The target is a C-type lectin domain-containing protein from Cyprinodontiformes, or possibly one domain of it: MTSSGLLFTLLLCGLWVGANAKCSPRPSAFCETCPAGWTWYGGHCYLFDKNEKDWADAEKYCNSLGGNLASLQSTDEYTFIRDLIAKTSGSNPRTWVGGSDAVKNGAWMWSDGSNFVFNFWAKNEPNNYGGVESCMEINYNGQDYVNDENCSRKNSVICSRDP

The starting design is an 87-residue minibinder: NGLTAEEYAELAKRLKEKAQRGEATDEDEEALFQAYMELMRLAADANQSGDGPKADEVRRYLKEFRRHSREFQEGFKEQRAAEAAAQ

Folding the sequences together gives this model.
């Protein structure tokens, strides 16, 4: 296989593993890279932004960067995201992720369109306190706590996108 | 708005083409976001109905929508950069 894309992959990336890039030696002829400032994990790129927004504005912000608010698909991904936030911010700020039932109460969905099949809720959540939310946040009270919250609250943002 | 999942995906395609021509506006970006939220509602309805084939159909159009949305954002970013360079 000597196609430009395959050769490029083999010559530039090899089996190298880095924070913003991971290359495959497969003849699929592409290198999985993230834009500057994004962090690669598990075939996706993640970006934390401390500037607080309500959920809709957070989603729009991620959309403008070519992504969505991050979904939580596995314990390993969830742990990675919390570690990234802690590393980037030096703390555990309350942060929006892509979960919401605002478009249909009781029907939780990820804004990136992926299946909502994993339960990361803290004990007794979602509780739909106040009767009008619901958007998913992590780091409630600075703890390992996934919570439903009023979508108008301003939280930090974690975006995800494809490379 | 009452569009089908296919019609929302087609709307996203038309908005992406507008951005690629350098003609996108902030109103177009807002329309794209509102269309996305409506398509998510259709996905929620389909999932809740227990109609697997319908849910798969809506998920397919959601994937198509997301592709066009990314292309819209890329085009709009290039448009803004070109406008800034011209000042």
């Amino acid at each position: 296989m000597t196609s430009s894309g395959l050769l490029f992959t083999l010559l530039l990336c090899g089996l190298w593993v880095g924070a913003n890039a991971k290359c495959s030696p497969r003849p699929s002829a592409f290198c999985e890279t993230c834009p500057a400032g994004w962090t690669w994990y598990g075939g996706h790129c993640y970006l934390f932004d401390k500037n607080e927004k309500d959920w809709a504005d957070a989603e729009k912000y991620c959309n403008s960067l070519g992504g969505n608010l991050a979904s939580l698909q596995s314990t390993d991904e969830y742990t990675f995201i919390r570690d990234l936030i802690a590393k980037t911010s030096g703390s555990n700020p309350r942060t929006w992720v892509g979960g919401s039932d605002a478009v249909k109460n009781g029907a939780w969905m990820w804004s990136d369109g992926s299946n909502f099949v994993f339960n990361f809720w803290a004990k007794n959540e979602p509780n739909n306190y106040g009767g009008v939310e619901s958007c998913m946040e992590i780091n409630y009270n600075g703890q390992d706590y996934v919570n439903d919250e009023n979508c108008s609250r301003k939280n930090s943002v974690i975006c995800s996108r494809d490379p | 708005n009452g569009l089908t999942a296919e019609e929302y995906a087609e709307l996203a395609k038309r908005l992406k083409e507008k951005a690629q021509r350098g003609e996108a506006t902030d109103e177009d970006e807002e329309a794209l976001f509102q269309a996305y939220m409506e398509l998510m509602r259709l996905a929620a309805d389909a999932n809740q109905s227990g109609d697997g084939p319908k849910a798969d159909e809506v998920r397919r159009y959601l994937k198509e929508f997301r592709r066009h949305s990314r292309e819209f954002q890329e085009g709009f970013k290039e448009q803004r950069a070109a406008e800034a360079a011209a000042q």

The site combines a target helix, running through W55, E59 and K60, with loops that carry V103, K104, the stretch from M109 to N115, and D162. The binder meets it with its second and third helices. All structures and binding effects here are computed predictions, not measurements. Each mutant makes one edit to the binder and is compared with the baseline, the best design so far.

Problem: Could R to Q at position 59 cost the binder some of its grip?

Solution: Yes, the predicted grip loosens. In the baseline, R59 on helix 3 hydrogen-bonds to the target's N115. With glutamine, the binder cannot be placed reliably. Glutamine can form hydrogen bonds too, so the missing ingredient may be arginine's reach or charge. R59 stays.

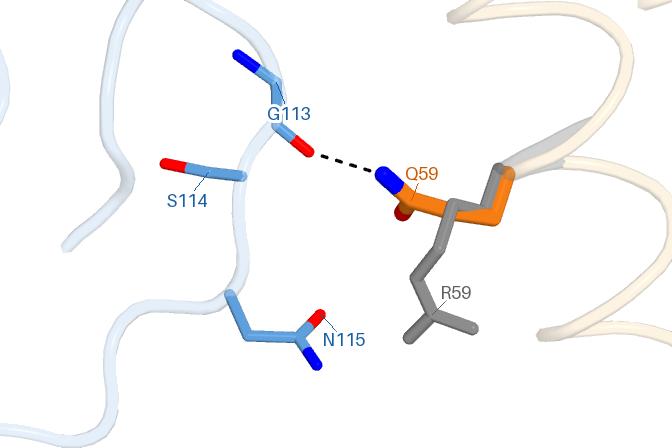
R to Q at position 59, with the old side chain in gray, the new one in orange, and target residues G113, S114 and N115 in blue. Only one of the repeated predictions is pictured each time, with dashes for its possible hydrogen bonds; only those that persist from model to model count as bonds in the text.

Problem: For binding, is M to F at position 37 an upgrade or a downgrade?

Solution: A predicted downgrade. M37 on helix 2 rests against the target's V103, while the mutant has no dependable bound structure. Both side chains are hydrophobic, but a rigid ring may fit poorly where flexible methionine can adjust. The edit is dropped.

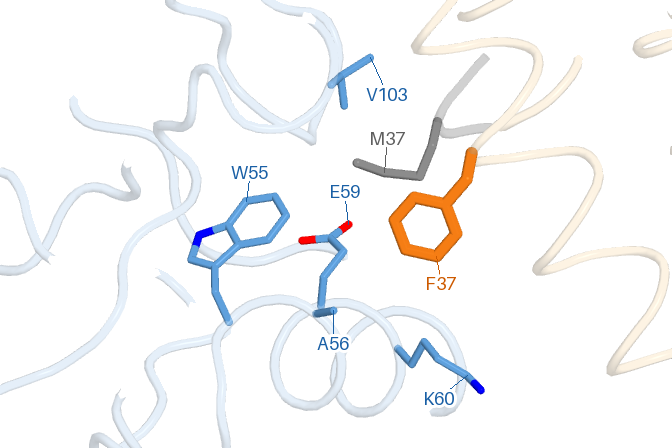
M to F at position 37, with target residues W55, A56, E59, K60 and V103.

Problem: Does N to H at position 47 strengthen, weaken or preserve binding?

Solution: It roughly preserves it, by this estimate. N47 on helix 2 only grazes the target's M109, and histidine finds no lasting partner. The hydrogen bond from binder R59 to target N115 also disappears, which suggests that arginine's value goes beyond that bond. The baseline stands.

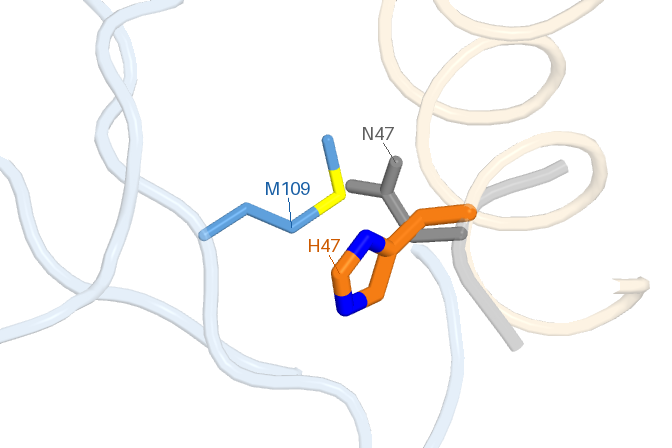
N to H at position 47, with target residue M109.

Problem: What is the verdict on R to P at position 70: a help, a hindrance, or neither?

Solution: A hindrance to predicted binding. R70 on helix 3 hydrogen-bonds to the backbone of target G66 and D162. It also lies against D162 and forms a salt bridge with it, despite the target's positive R161 nearby. The mutant's placement is uncertain. Proline cannot supply those polar interactions and probably distorts the helix as well, so R70 remains.

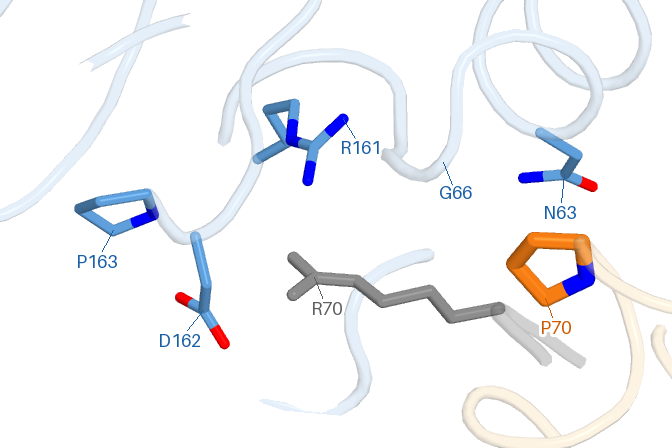
R to P at position 70, with target residues N63, G66, R161, D162 and P163.

Problem: Will the target be bound less tightly after R to N at position 59?

Solution: Yes, less tightly, as modelled. No trustworthy arrangement emerges to show whether the link to target N115 survives. Asparagine is neutral and even shorter than glutamine, again pointing to length or charge. The edit is set aside.

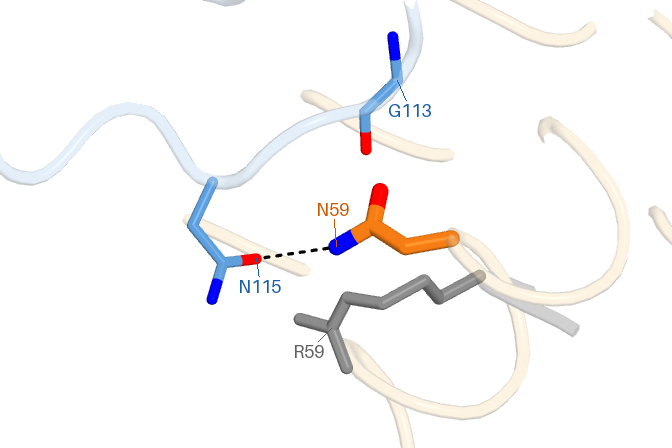
R to N at position 59, with target residues G113 and N115.

Problem: Should I prioritize Q to N at position 79 when choosing which binders to make?

Solution: There is no particular reason to, as predicted binding is about the same. Neither amide at this helix 3 position keeps in touch with the target. Binder R70 loses its salt bridge to target D162 without apparent cost, and the baseline is unchanged.

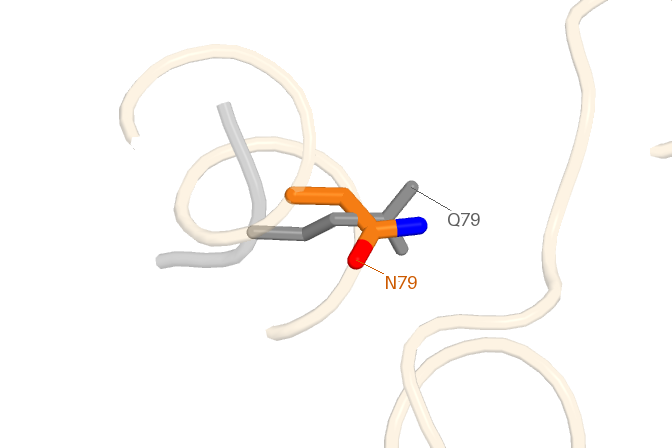
Q to N at position 79, with no target residue close enough to draw.

Problem: Could M to H at position 40 loosen the binder's hold?

Solution: Yes, the computed hold loosens sharply. M40 on helix 2 nestles against target M109 and S111, and the histidine mutant settles into no convincing position. A polar ring is probably a poor substitute for a pliable, nonpolar chain on this patch. M40 is retained.

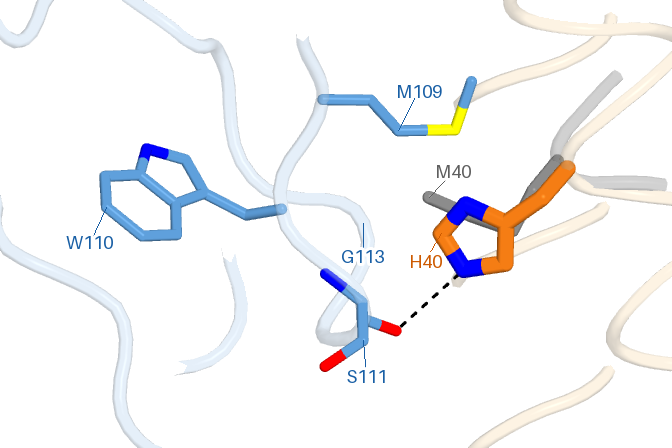
M to H at position 40, with target residues M109, W110, S111 and G113.

Problem: Is the mutant with L to F at position 62 an upgrade or a downgrade?

Solution: An upgrade in predicted binding. L62 on helix 3 touches target G113, whereas phenylalanine covers D112 as well. Glycine leaves its backbone exposed, which plausibly suits a broad, flat ring. Nearby, binder Y36 now leans on target E59 and hydrogen-bonds to it. F62 joins the baseline.

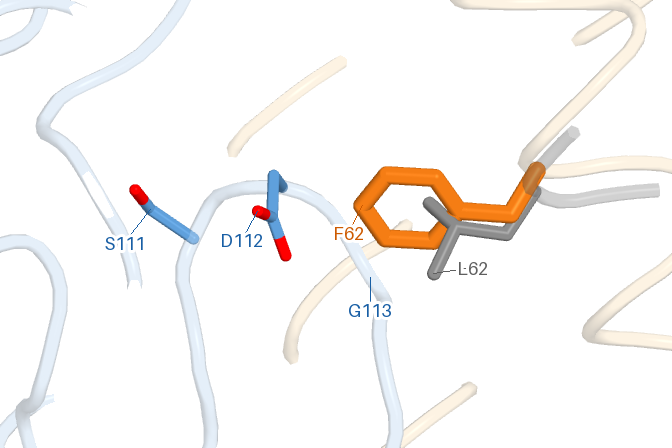
L to F at position 62, with target residues S111, D112 and G113.

Problem: What is the best estimate for E to Y at position 30: stronger, weaker or unchanged binding?

Solution: Much weaker, by this estimate. E30 on helix 2 forms a salt bridge with the target's K60, and with tyrosine the complex is no longer predicted with confidence. Losing the negative charge is a likely cause, though added bulk could contribute. E30 stays.

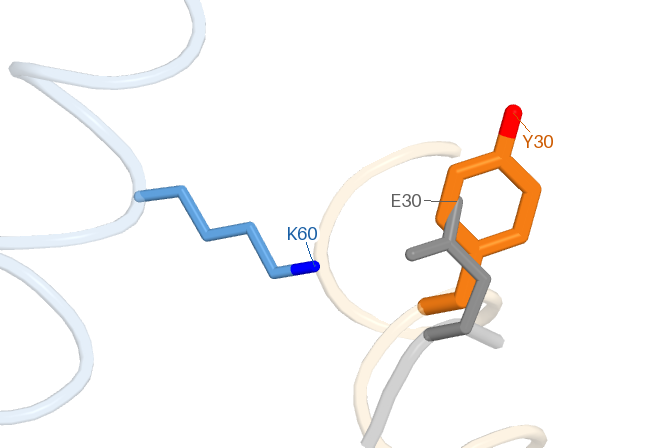
E to Y at position 30, with target residue K60.

Problem: Is R to H at position 66 a help, a hindrance, or neither?

Solution: A major hindrance, in the prediction. R66 on helix 3 hydrogen-bonds to target N68 and to the backbone of target D112, while lying against that aspartate. The mutant has no reliable fit. Histidine, shorter and mostly neutral, probably cannot span those loops, and the edit is discarded.

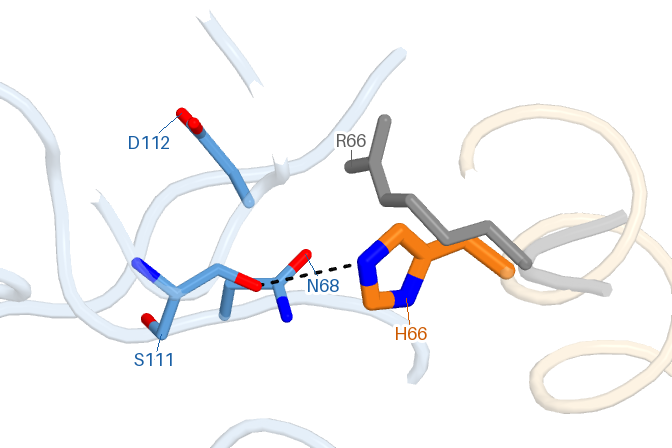
R to H at position 66, with target residues N68, S111 and D112.

Problem: Will the target be held less tightly after E to Q at position 30?

Solution: Yes, far less tightly, as computed. Glutamine keeps glutamate's approximate shape but cannot form a salt bridge with target K60, and the binder's position becomes doubtful. Together with the tyrosine result, this points to charge as the requirement. The baseline keeps E30.

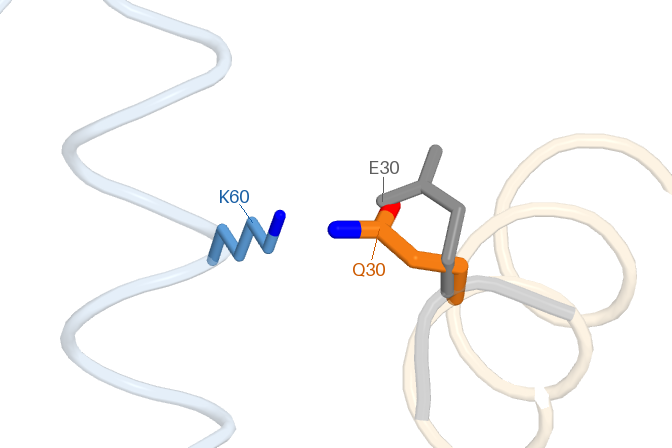
E to Q at position 30, with target residue K60.

Problem: Does R to Y at position 59 deserve priority among binders to make?

Solution: No, deprioritize it, because expected binding falls steeply. Arginine reaches target N115, but the tyrosine mutant gives no clear structure from which to read contacts. All three replacements remove a positive charge and a long, flexible chain, and a stiff ring may add a problem of fit. R59 remains.

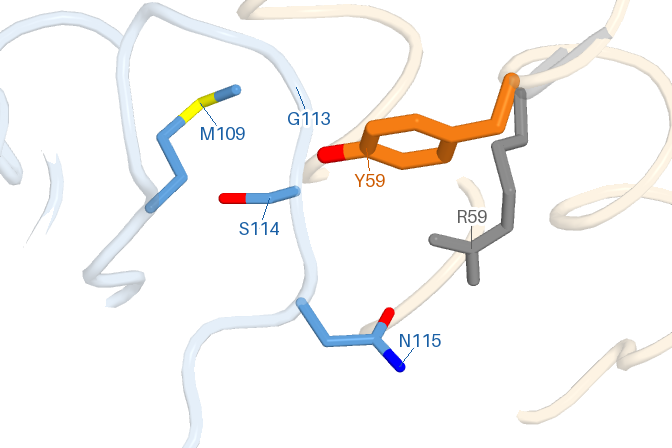
R to Y at position 59, laid onto the baseline's pose, with target residues M109, G113, S114 and N115.

Problem: Could A to L at position 43 cost the binder some grip?

Solution: No, the predicted grip tightens. A43 on helix 2 scarcely reaches target M109, while leucine sits against both M109 and G113. The larger hydrophobic side chain seems to fill spare room over the loop that binder M40 and F62 already touch. L43 is carried forward with F62.

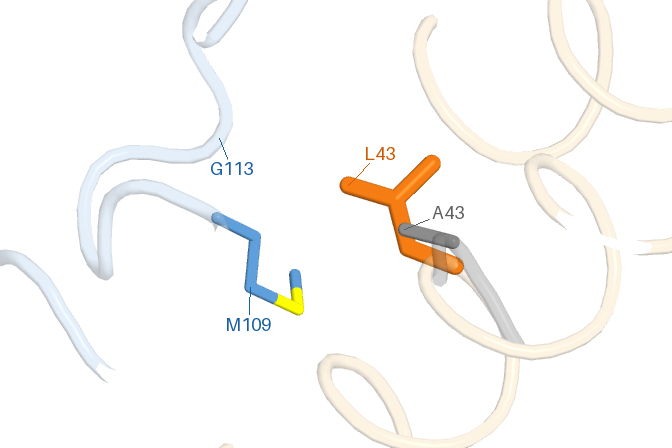
A to L at position 43, with target residues M109 and G113.

Problem: For binding, is A to P at position 5 an upgrade or a downgrade?

Solution: Neither; it is a predicted sideways move. Position 5 makes no persistent target contact with either residue. It also lies near the beginning of helix 1, and proline is often tolerated in a helix's first turn. The baseline keeps A5.

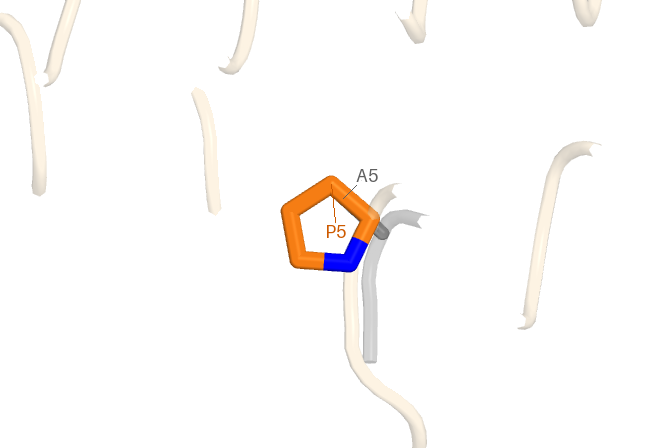
A to P at position 5, with no target residue near enough to show.

Problem: Would Y to Q at position 36 strengthen, weaken or preserve binding?

Solution: It strengthens it greatly, by this estimate. In the baseline, Y36 on helix 2 presses on target E59 and hydrogen-bonds to the target's E59, N68 and S111 backbone. Glutamine keeps the bonds to E59 and S111 but gives up the rest, while binder F33 regains its starting contact with target A56. A slimmer side chain may let the helix seat better, though the contacts alone do not explain so large a gain. Q36 enters the baseline.

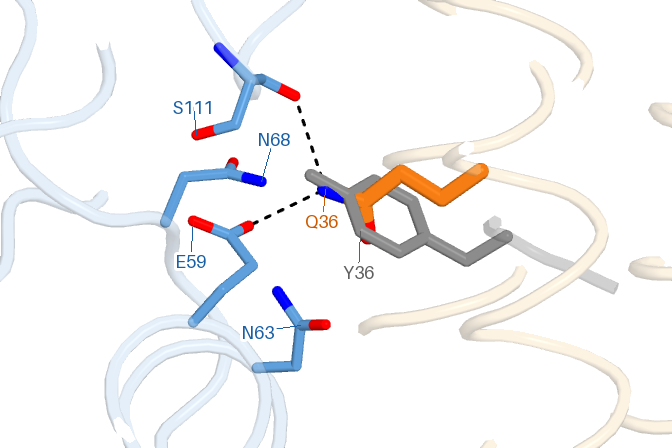
Y to Q at position 36, with target residues E59, N63, N68 and S111.

The best design in the series combines L to F at position 62, A to L at position 43 and Y to Q at position 36. Its interface is modelled confidently, and it is predicted to bind far better than the start.

Its sequence is: NGLTAEEYAELAKRLKEKAQRGEATDEDEEALFQAQMELMRLLADANQSGDGPKADEVRRYFKEFRRHSREFQEGFKEQRAAEAAAQ

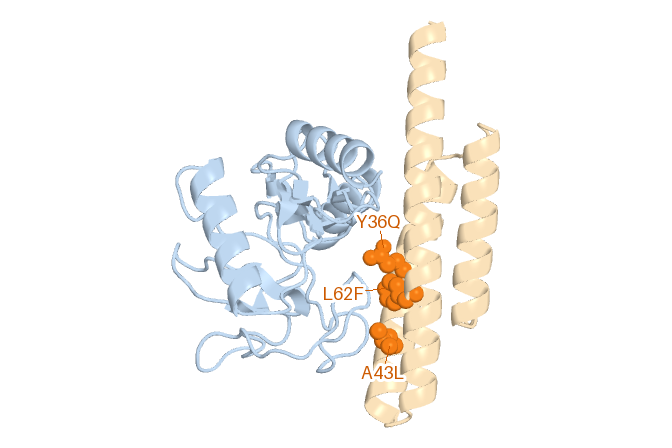
The whole final complex, with the target in pale blue, the binder in pale orange, and the changed side chains Q36, L43 and F62 as orange spheres.

So what does this target want from a binder? The predictions favor nonpolar cover over the target loop from M109 to G113, supplied by a flexible methionine at binder position 40, a leucine at 43 and a phenylalanine at 62. At binder position 36, they prefer glutamine to tyrosine for linking target E59 with the S111 backbone.

Around that center, they favor a negative charge at binder position 30, facing target K60, and arginines at 59, 66 and 70, reaching target N115, N68 and the D162 backbone respectively. Methionine is preferred at binder position 37, where it ends up against target W55. The binder's F33, R41, A44, D45, Q48 and Q73 also line the interface, with D45 pairing with target K104, but no mutant tests them.

The predictions argue against neutralizing binder position 30, putting rings in place of the methionines at 37 and 40, or trading those three arginines for the amides, rings or proline tried there. The edits at binder positions 5, 47 and 79, which have little or no contact with the target, offer no expected gain.